Interviewer: The target is a bacterial peptidase M23 domain-containing protein: MGKNILQSPTGQGVRVDNMGDGHYGAQRNRNGHTYPHKGVDFLCKPGQSVVSPISGTITRLARPYSKGPYSGCVIENKKIKIKMFYVDVPPQAAGKAVFRGEHIGIAQDISLKYGREMKPHIHMQVERVDPELLLQEGL

The starting nanobody is: EVQLVESGGGLVQAGGSLRLSCVASGITLSSYANAWYRQPPGNERDWVATIIKTTPVYADSVKGRFTVSRDNAKNTLYLQMNSLEPEDTATYYCWDHDAWIWGQGTLVTVSS

In silico complex, binder last:
Amino acid sequence: MGKNILQSPTGQGVRVDNMGDGHYGAQRNRNGHTYPHKGVDFLCKPGQSVVSPISGTITRLARPYSKGPYSGCVIENKKIKIKMFYVDVPPQAAGKAVFRGEHIGIAQDISLKYGREMKPHIHMQVERVDPELLLQEGL
Amino acid sequence: EVQLVESGGGLVQAGGSLRLSCVASGITLSSYANAWYRQPPGNERDWVATIIKTTPVYADSVKGRFTVSRDNAKNTLYLQMNSLEPEDTATYYCWDHDAWIWGQGTLVTVSS
Repeated sequence: MGKNILQSPTGQGVRVDNMGDGHYGAQRNRNGHTYPHKGVDFLCKPGQSVVSPISGTITRLARPYSKGPYSGCVIENKKIKIKMFYVDVPPQAAGKAVFRGEHIGIAQDISLKYGREMKPHIHMQVERVDPELLLQEGL
Repeated sequence: EVQLVESGGGLVQAGGSLRLSCVASGITLSSYANAWYRQPPGNERDWVATIIKTTPVYADSVKGRFTVSRDNAKNTLYLQMNSLEPEDTATYYCWDHDAWIWGQGTLVTVSS
């Protein structure tokens, strides 16, 4: 088995640009409140294939905002639950099984919302993980 | 029955060209999103190109050599492949975003 529990959803690195740092734990500011980034922002080419980081089921669609065109999904198995944003996933995907590395949707362009200094990216967040998985792979 | 059927694959010499077709039946290819993927022998399926409405996007490895297009009147997605290289050898699959379906694939073999 490979060492990586998760496959990169875009095959590209983590976003760092003039608008911020896409690494987990990076500082975010909203209305004067500081909080840590709860996921990882992977660089993407808008329109590219986005793949599942794990084998599991797409259990539902997910939206990062109450309005607008941006979307995403939740993929989970017994060991881990992943939420992803800025990927266009059609309603028919809900309930479908996917393999790690299998196409799940099409990268959206979040720079259209925040401006061109923000590089397009996919937000990926671990919502739940079986801690025994972390003991096997180390930190 | 809803399906996508790819055709146009075959054996071609390096530097040559092929045009793949993907015909949809049981559904209408929308003006939305369709894509081509490929699976080289013994390897994972890789993204090749996507067309969203009228705008194509390409993987870096094929940009400038491949062109994706869609003919809604014929309910067909196309992939024009020029300047083919042995590394392009793969089974090529088309994909429909709205229906969430894949075709059965068409084999392309590029000989040196």

All structures and binding effects here are computational predictions, not measurements.

For the first step, tell me what tyrosine in place of the binder's Trp100 does to predicted affinity.

Designer: Raises it. In CDR3, tryptophan rests against the target's Pro90, Ala93 and Ile104. Tyrosine keeps those contacts, reaches target Lys96 and hydrogen-bonds to the Ile104 backbone. A smaller ring with a polar tip seems to suit this spot. This becomes the current lead.

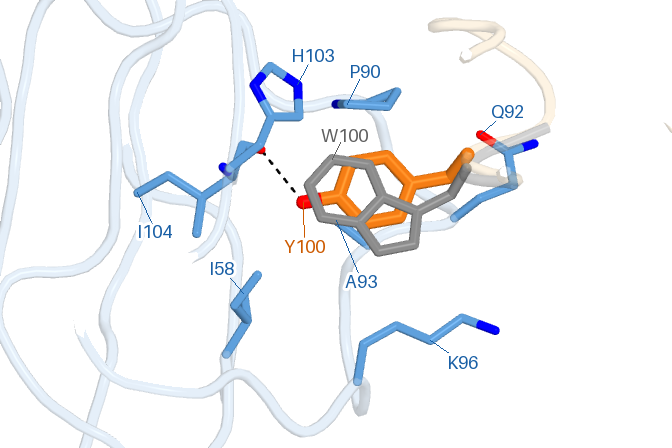
Tyrosine (orange) in place of Trp100 (gray), with target residues in blue, including Pro90, Lys96 and Ile104. These views use one predicted model apiece and draw its polar contacts as dashes; the text goes by what most predictions agree on, which may be fewer bonds.

Interviewer: What does phenylalanine in place of Tyr100 do?

Designer: It lowers predicted affinity. The ring gains contacts, including target Ile58 and Val98, but has no hydroxyl to bond with Ile104. Binder Asp60 also loses its salt bridge to target Lys45. Extra packing apparently cannot repay those losses.

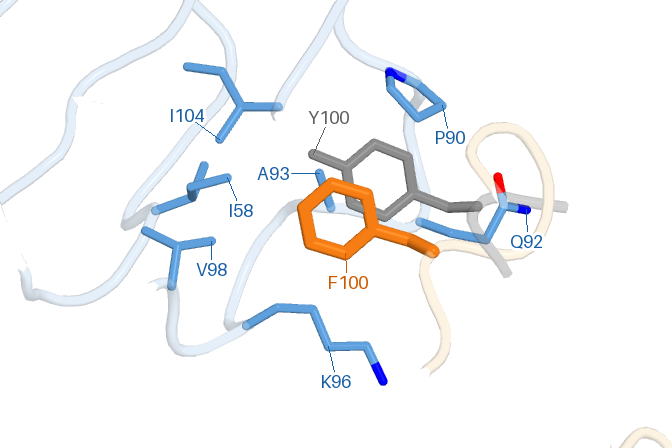
Phenylalanine in place of Tyr100, near target Ile58, Val98 and Ile104.

Interviewer: Explain briefly how asparagine in place of Tyr32, with leucine in place of Tyr100, changes things.

Designer: Predicted binding erodes sharply, and no reliable pose emerges. The tyrosines hydrogen-bond to target Asp88 and Ile104, respectively. Asparagine is shorter and leucine lacks a polar tip, so either swap could be responsible.

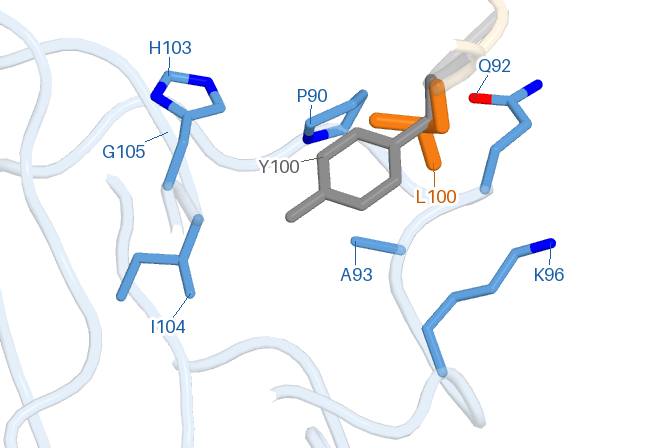
Leucine in place of Tyr100, overlaid on the earlier pose near target Pro90 and Ile104.

Interviewer: What's the verdict on serine in place of His97?

Designer: Unfavorable: much weaker predicted binding. This CDR3 histidine hydrogen-bonds to target Asp88 and lies against Pro90 and Ile106. With serine, the binder's placement is uncertain, perhaps because so small a side chain cannot span that patch.

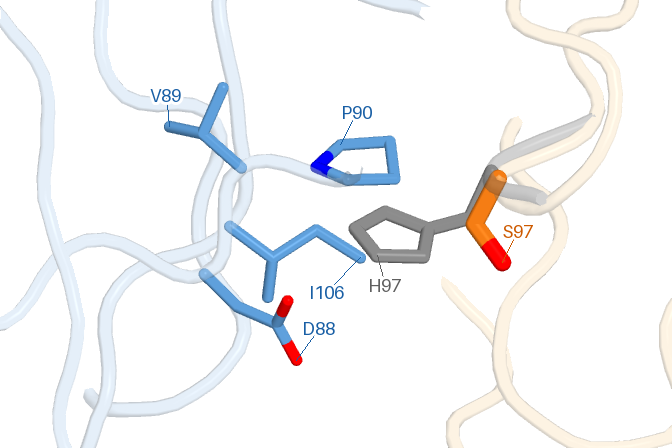
Serine in place of His97, overlaid on the earlier pose near target Asp88, Pro90 and Ile106.

Interviewer: Which direction does predicted binding move with asparagine in place of Thr50 and valine in place of Ile52?

Designer: Upward. In CDR2, asparagine keeps threonine's hydrogen bond to the target's Gly47 backbone, while valine settles against Gly47 and Ile106, which isoleucine only grazes. Binder Ala33 gains contact with Ile106 as binder His97 loses it, and binder Glu44 forms a salt bridge with target Lys3. The loop may sit more snugly, though neither swap can take sole credit. Both enter the current lead.

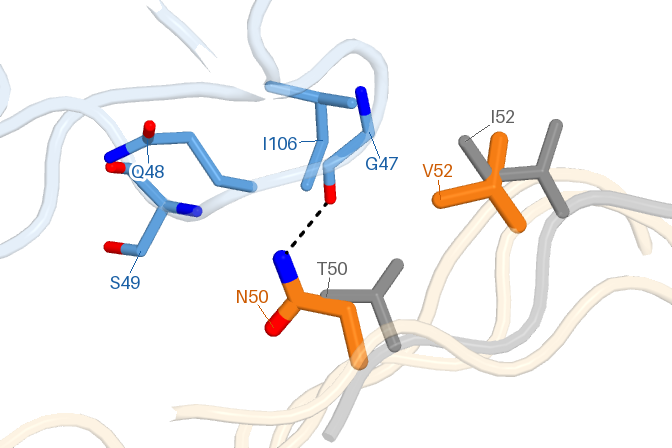
Asparagine and valine in place of Thr50 and Ile52, near target Gly47 and Ile106.

Interviewer: Should I prioritize tyrosine in place of Asn50?

Designer: No, predicted binding falls steeply, with no convincing pose. A bulky ring probably cannot fit where asparagine meets the target's Gly47 backbone.

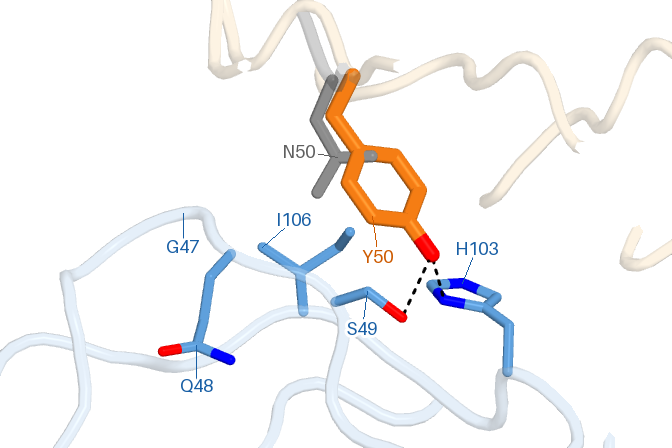
Tyrosine in place of Asn50, near target Gly47, Gln48 and Ser49.

Interviewer: Tell me what leucine in place of His97 and phenylalanine in place of Tyr100 do together.

Designer: They greatly lower predicted affinity, leaving the complex unresolved. Neither new side chain can make the old hydrogen bonds to target Asp88 and Ile104, which plausibly explains the drop.

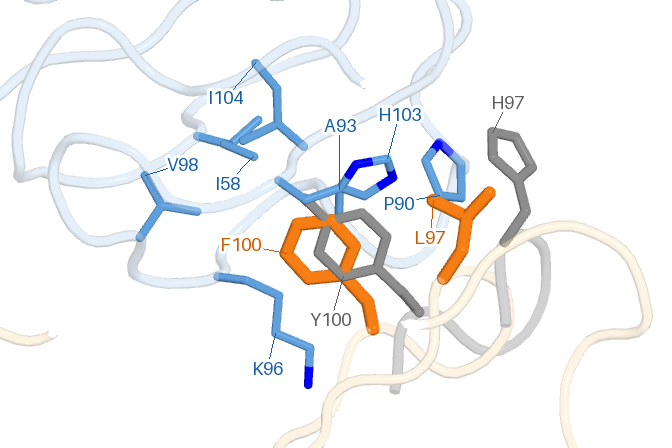
Phenylalanine in place of Tyr100 and leucine in place of His97, with target Pro90 and Ile104.

Interviewer: What do glycines in place of Asn50 and Asp98 do to predicted affinity?

Designer: Lower it severely, without a dependable pose. Asn50 bonds to target Gly47, whereas Asp98 only brushes target Gln92. Losing that bond or loosening the loops could hurt, and this step cannot separate the two.

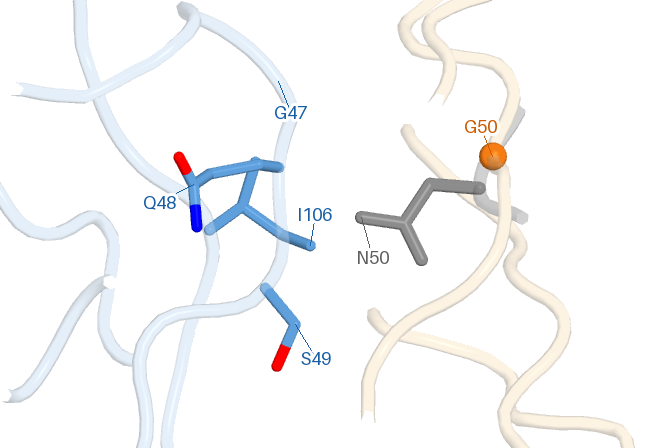
Glycine in place of Asn50, near target Gly47 and Ser49.

Interviewer: How does methionine in place of Val52 change modelled binding?

Designer: It erodes it badly. Methionine keeps valine's contact with target Gly47 but loses Ile106. Binder Ala33 also leaves Ile106, and binder Glu44 loses its salt bridge. The longer chain may push the surfaces apart.

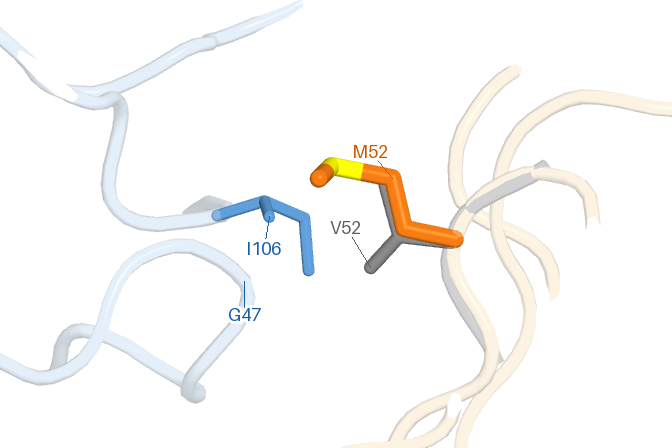
Methionine in place of Val52, near target Gly47 and Ile106.

Interviewer: What's the verdict on serine in place of Asn50 with proline in place of Tyr100?

Designer: Far weaker predicted binding, and no settled placement. Serine may fall short of target Gly47, while proline removes the aromatic ring and hydroxyl that meet target Ile104 and may distort CDR3. Either could contribute.

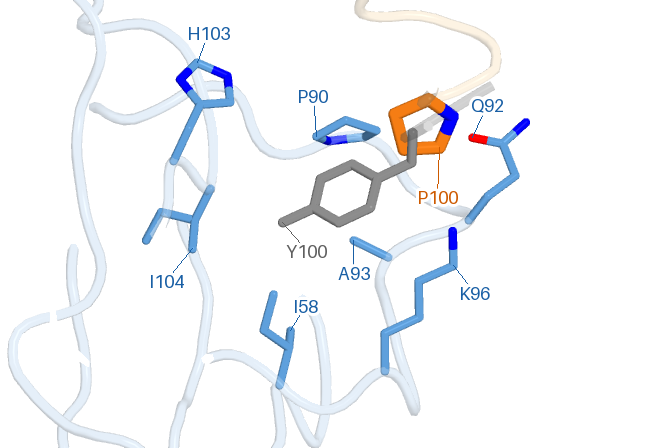
Proline in place of Tyr100, near target Pro90, Ala93 and Ile104.

Interviewer: Which way does predicted binding move with methionine in place of Tyr58 and glutamate in place of Tyr100?

Designer: Steeply downward, with no trustworthy pose. Tyr58 bonds to target Lys45 through its own backbone, which methionine could also do. Glutamate brings charge to the target's largely nonpolar patch around Pro90 and Ile104. That makes it my suspect, though it isn't isolated.

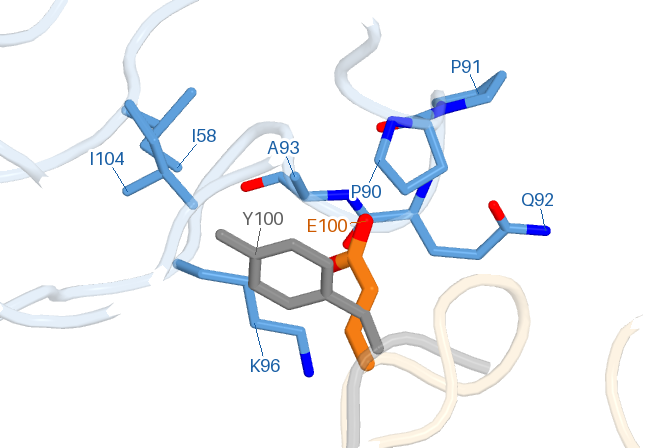
Glutamate in place of Tyr100, overlaid on the earlier pose near target Pro90, Lys96 and Ile104.

Interviewer: Should I prioritize leucine in place of Val52?

Designer: No, predicted binding falls. Leucine only skims target Gly47 and Ile106, much like the original isoleucine. Compact valine seems to fit them better than longer hydrophobic chains do.

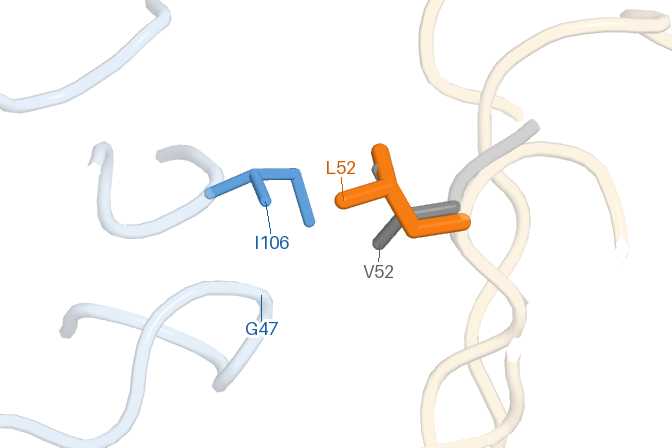
Leucine in place of Val52, near target Gly47 and Ile106.

Interviewer: Tell me what restoring threonine in place of Asn50 and tryptophan in place of Tyr100 does.

Designer: It lowers predicted affinity. Both hydrogen bonds, to target Gly47 and Ile104, survive. Tryptophan touches target Ile58 but no longer nestles against Gln92 or Ile104. Binder Val52 loses target Gly47, while binder Trp95 gains target Ile106. Fit evidently may matter beyond the hydrogen bonds, but these contacts don't single out a cause.

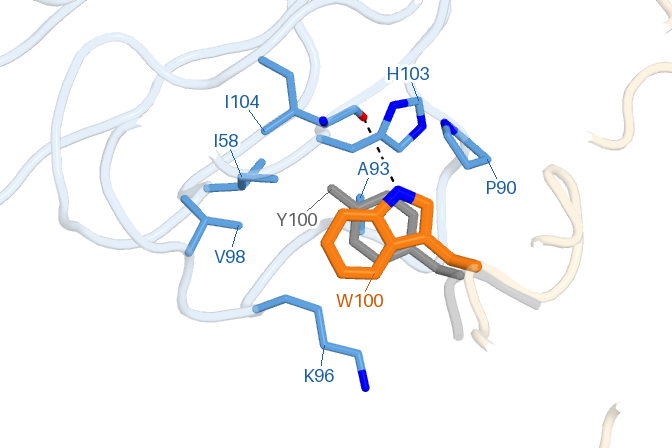
Tryptophan in place of Tyr100, near target Ile58, Lys96 and Ile104.

Interviewer: What does tyrosine in place of Val57 do to predicted affinity?

Designer: Cuts it sharply, leaving no clear pose. This CDR2 valine lies against target Lys45 and Gly47, and a large ring may crowd that loop.

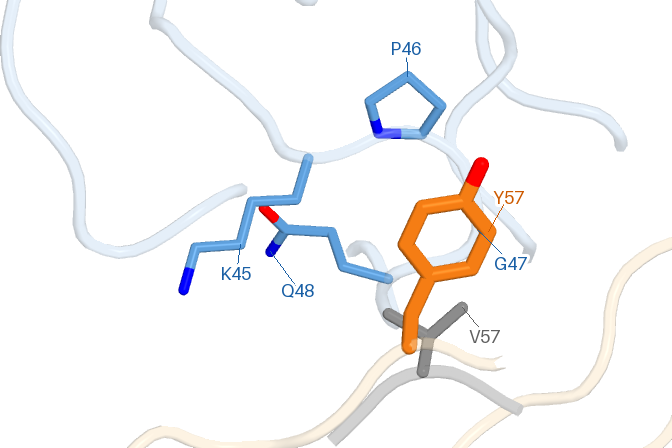
Tyrosine in place of Val57, near target Lys45, Pro46 and Gly47.

Interviewer: Explain the effect of arginine in place of Tyr32 with threonine in place of Trp95.

Designer: Predicted binding erodes heavily, and the binder cannot be placed reliably. In the current lead, Tyr32 bonds to target Asp88 and Trp95 leans on target His103. Both contacts are disturbed at once, so this step alone cannot assign blame.

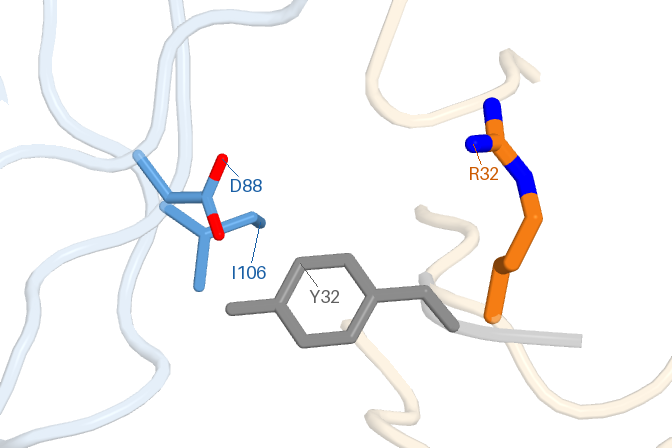
Arginine in place of Tyr32, overlaid on the earlier pose near target Asp88 and Ile106.

Interviewer: What's the verdict on arginine in place of Tyr32 alone?

Designer: Favorable: stronger predicted binding. This CDR1 position trades tyrosine's hydrogen bond to target Asp88, and its packing there and on Ile106, for a salt bridge with Asp88. Pairing the charges seems to outweigh those losses and that of binder Glu44's bridge to target Lys3. It also points to removing Trp95 as the previous step's problem. Arg32 joins the current lead.

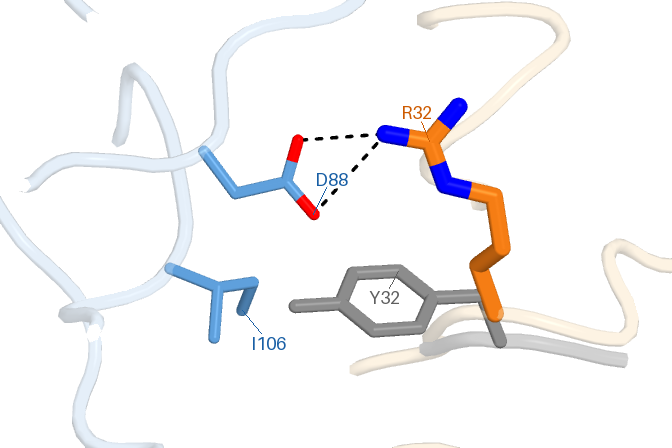
Arginine in place of Tyr32, near target Asp88 and Ile106.

Interviewer: Which design is best overall?

Designer: That one, carrying Arg32, Asn50, Val52 and Tyr100. It is predicted to bind far better than the start, with moderate confidence in its interface.

Its sequence is: EVQLVESGGGLVQAGGSLRLSCVASGITLSSRANAWYRQPPGNERDWVANIVKTTPVYADSVKGRFTVSRDNAKNTLYLQMNSLEPEDTATYYCWDHDAYIWGQGTLVTVSS

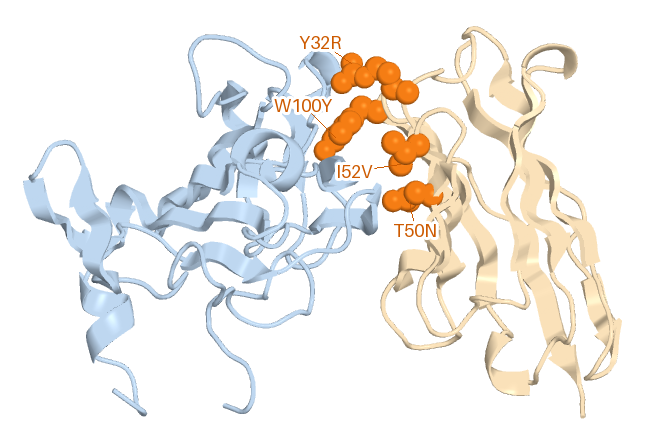
The final complex, with the target pale blue, the binder pale orange and the changed side chains as orange spheres.

Interviewer: What does this target want from a binder?

Designer: The predictions favor polar partners for target Asp88: a positive arginine at binder position 32 and a hydrogen-bonding histidine at 97. At 100 they favor tyrosine, whose ring covers target Pro90 and Ala93 while its hydroxyl can reach the Ile104 backbone.

Around target Gly47, they favor a modest hydrogen-bonding side chain at 50, such as asparagine, and compact valines at 52 and 57. The binder's aromatic Tyr37, Trp47, Trp95 and Trp102 cover target Ser49 and His103, while its Asp60 and Tyr58 backbone hold target Lys45.

They argue against added bulk at 50, 52 or 57, shrinking His97 or Trp95, and removing Tyr100's hydroxyl.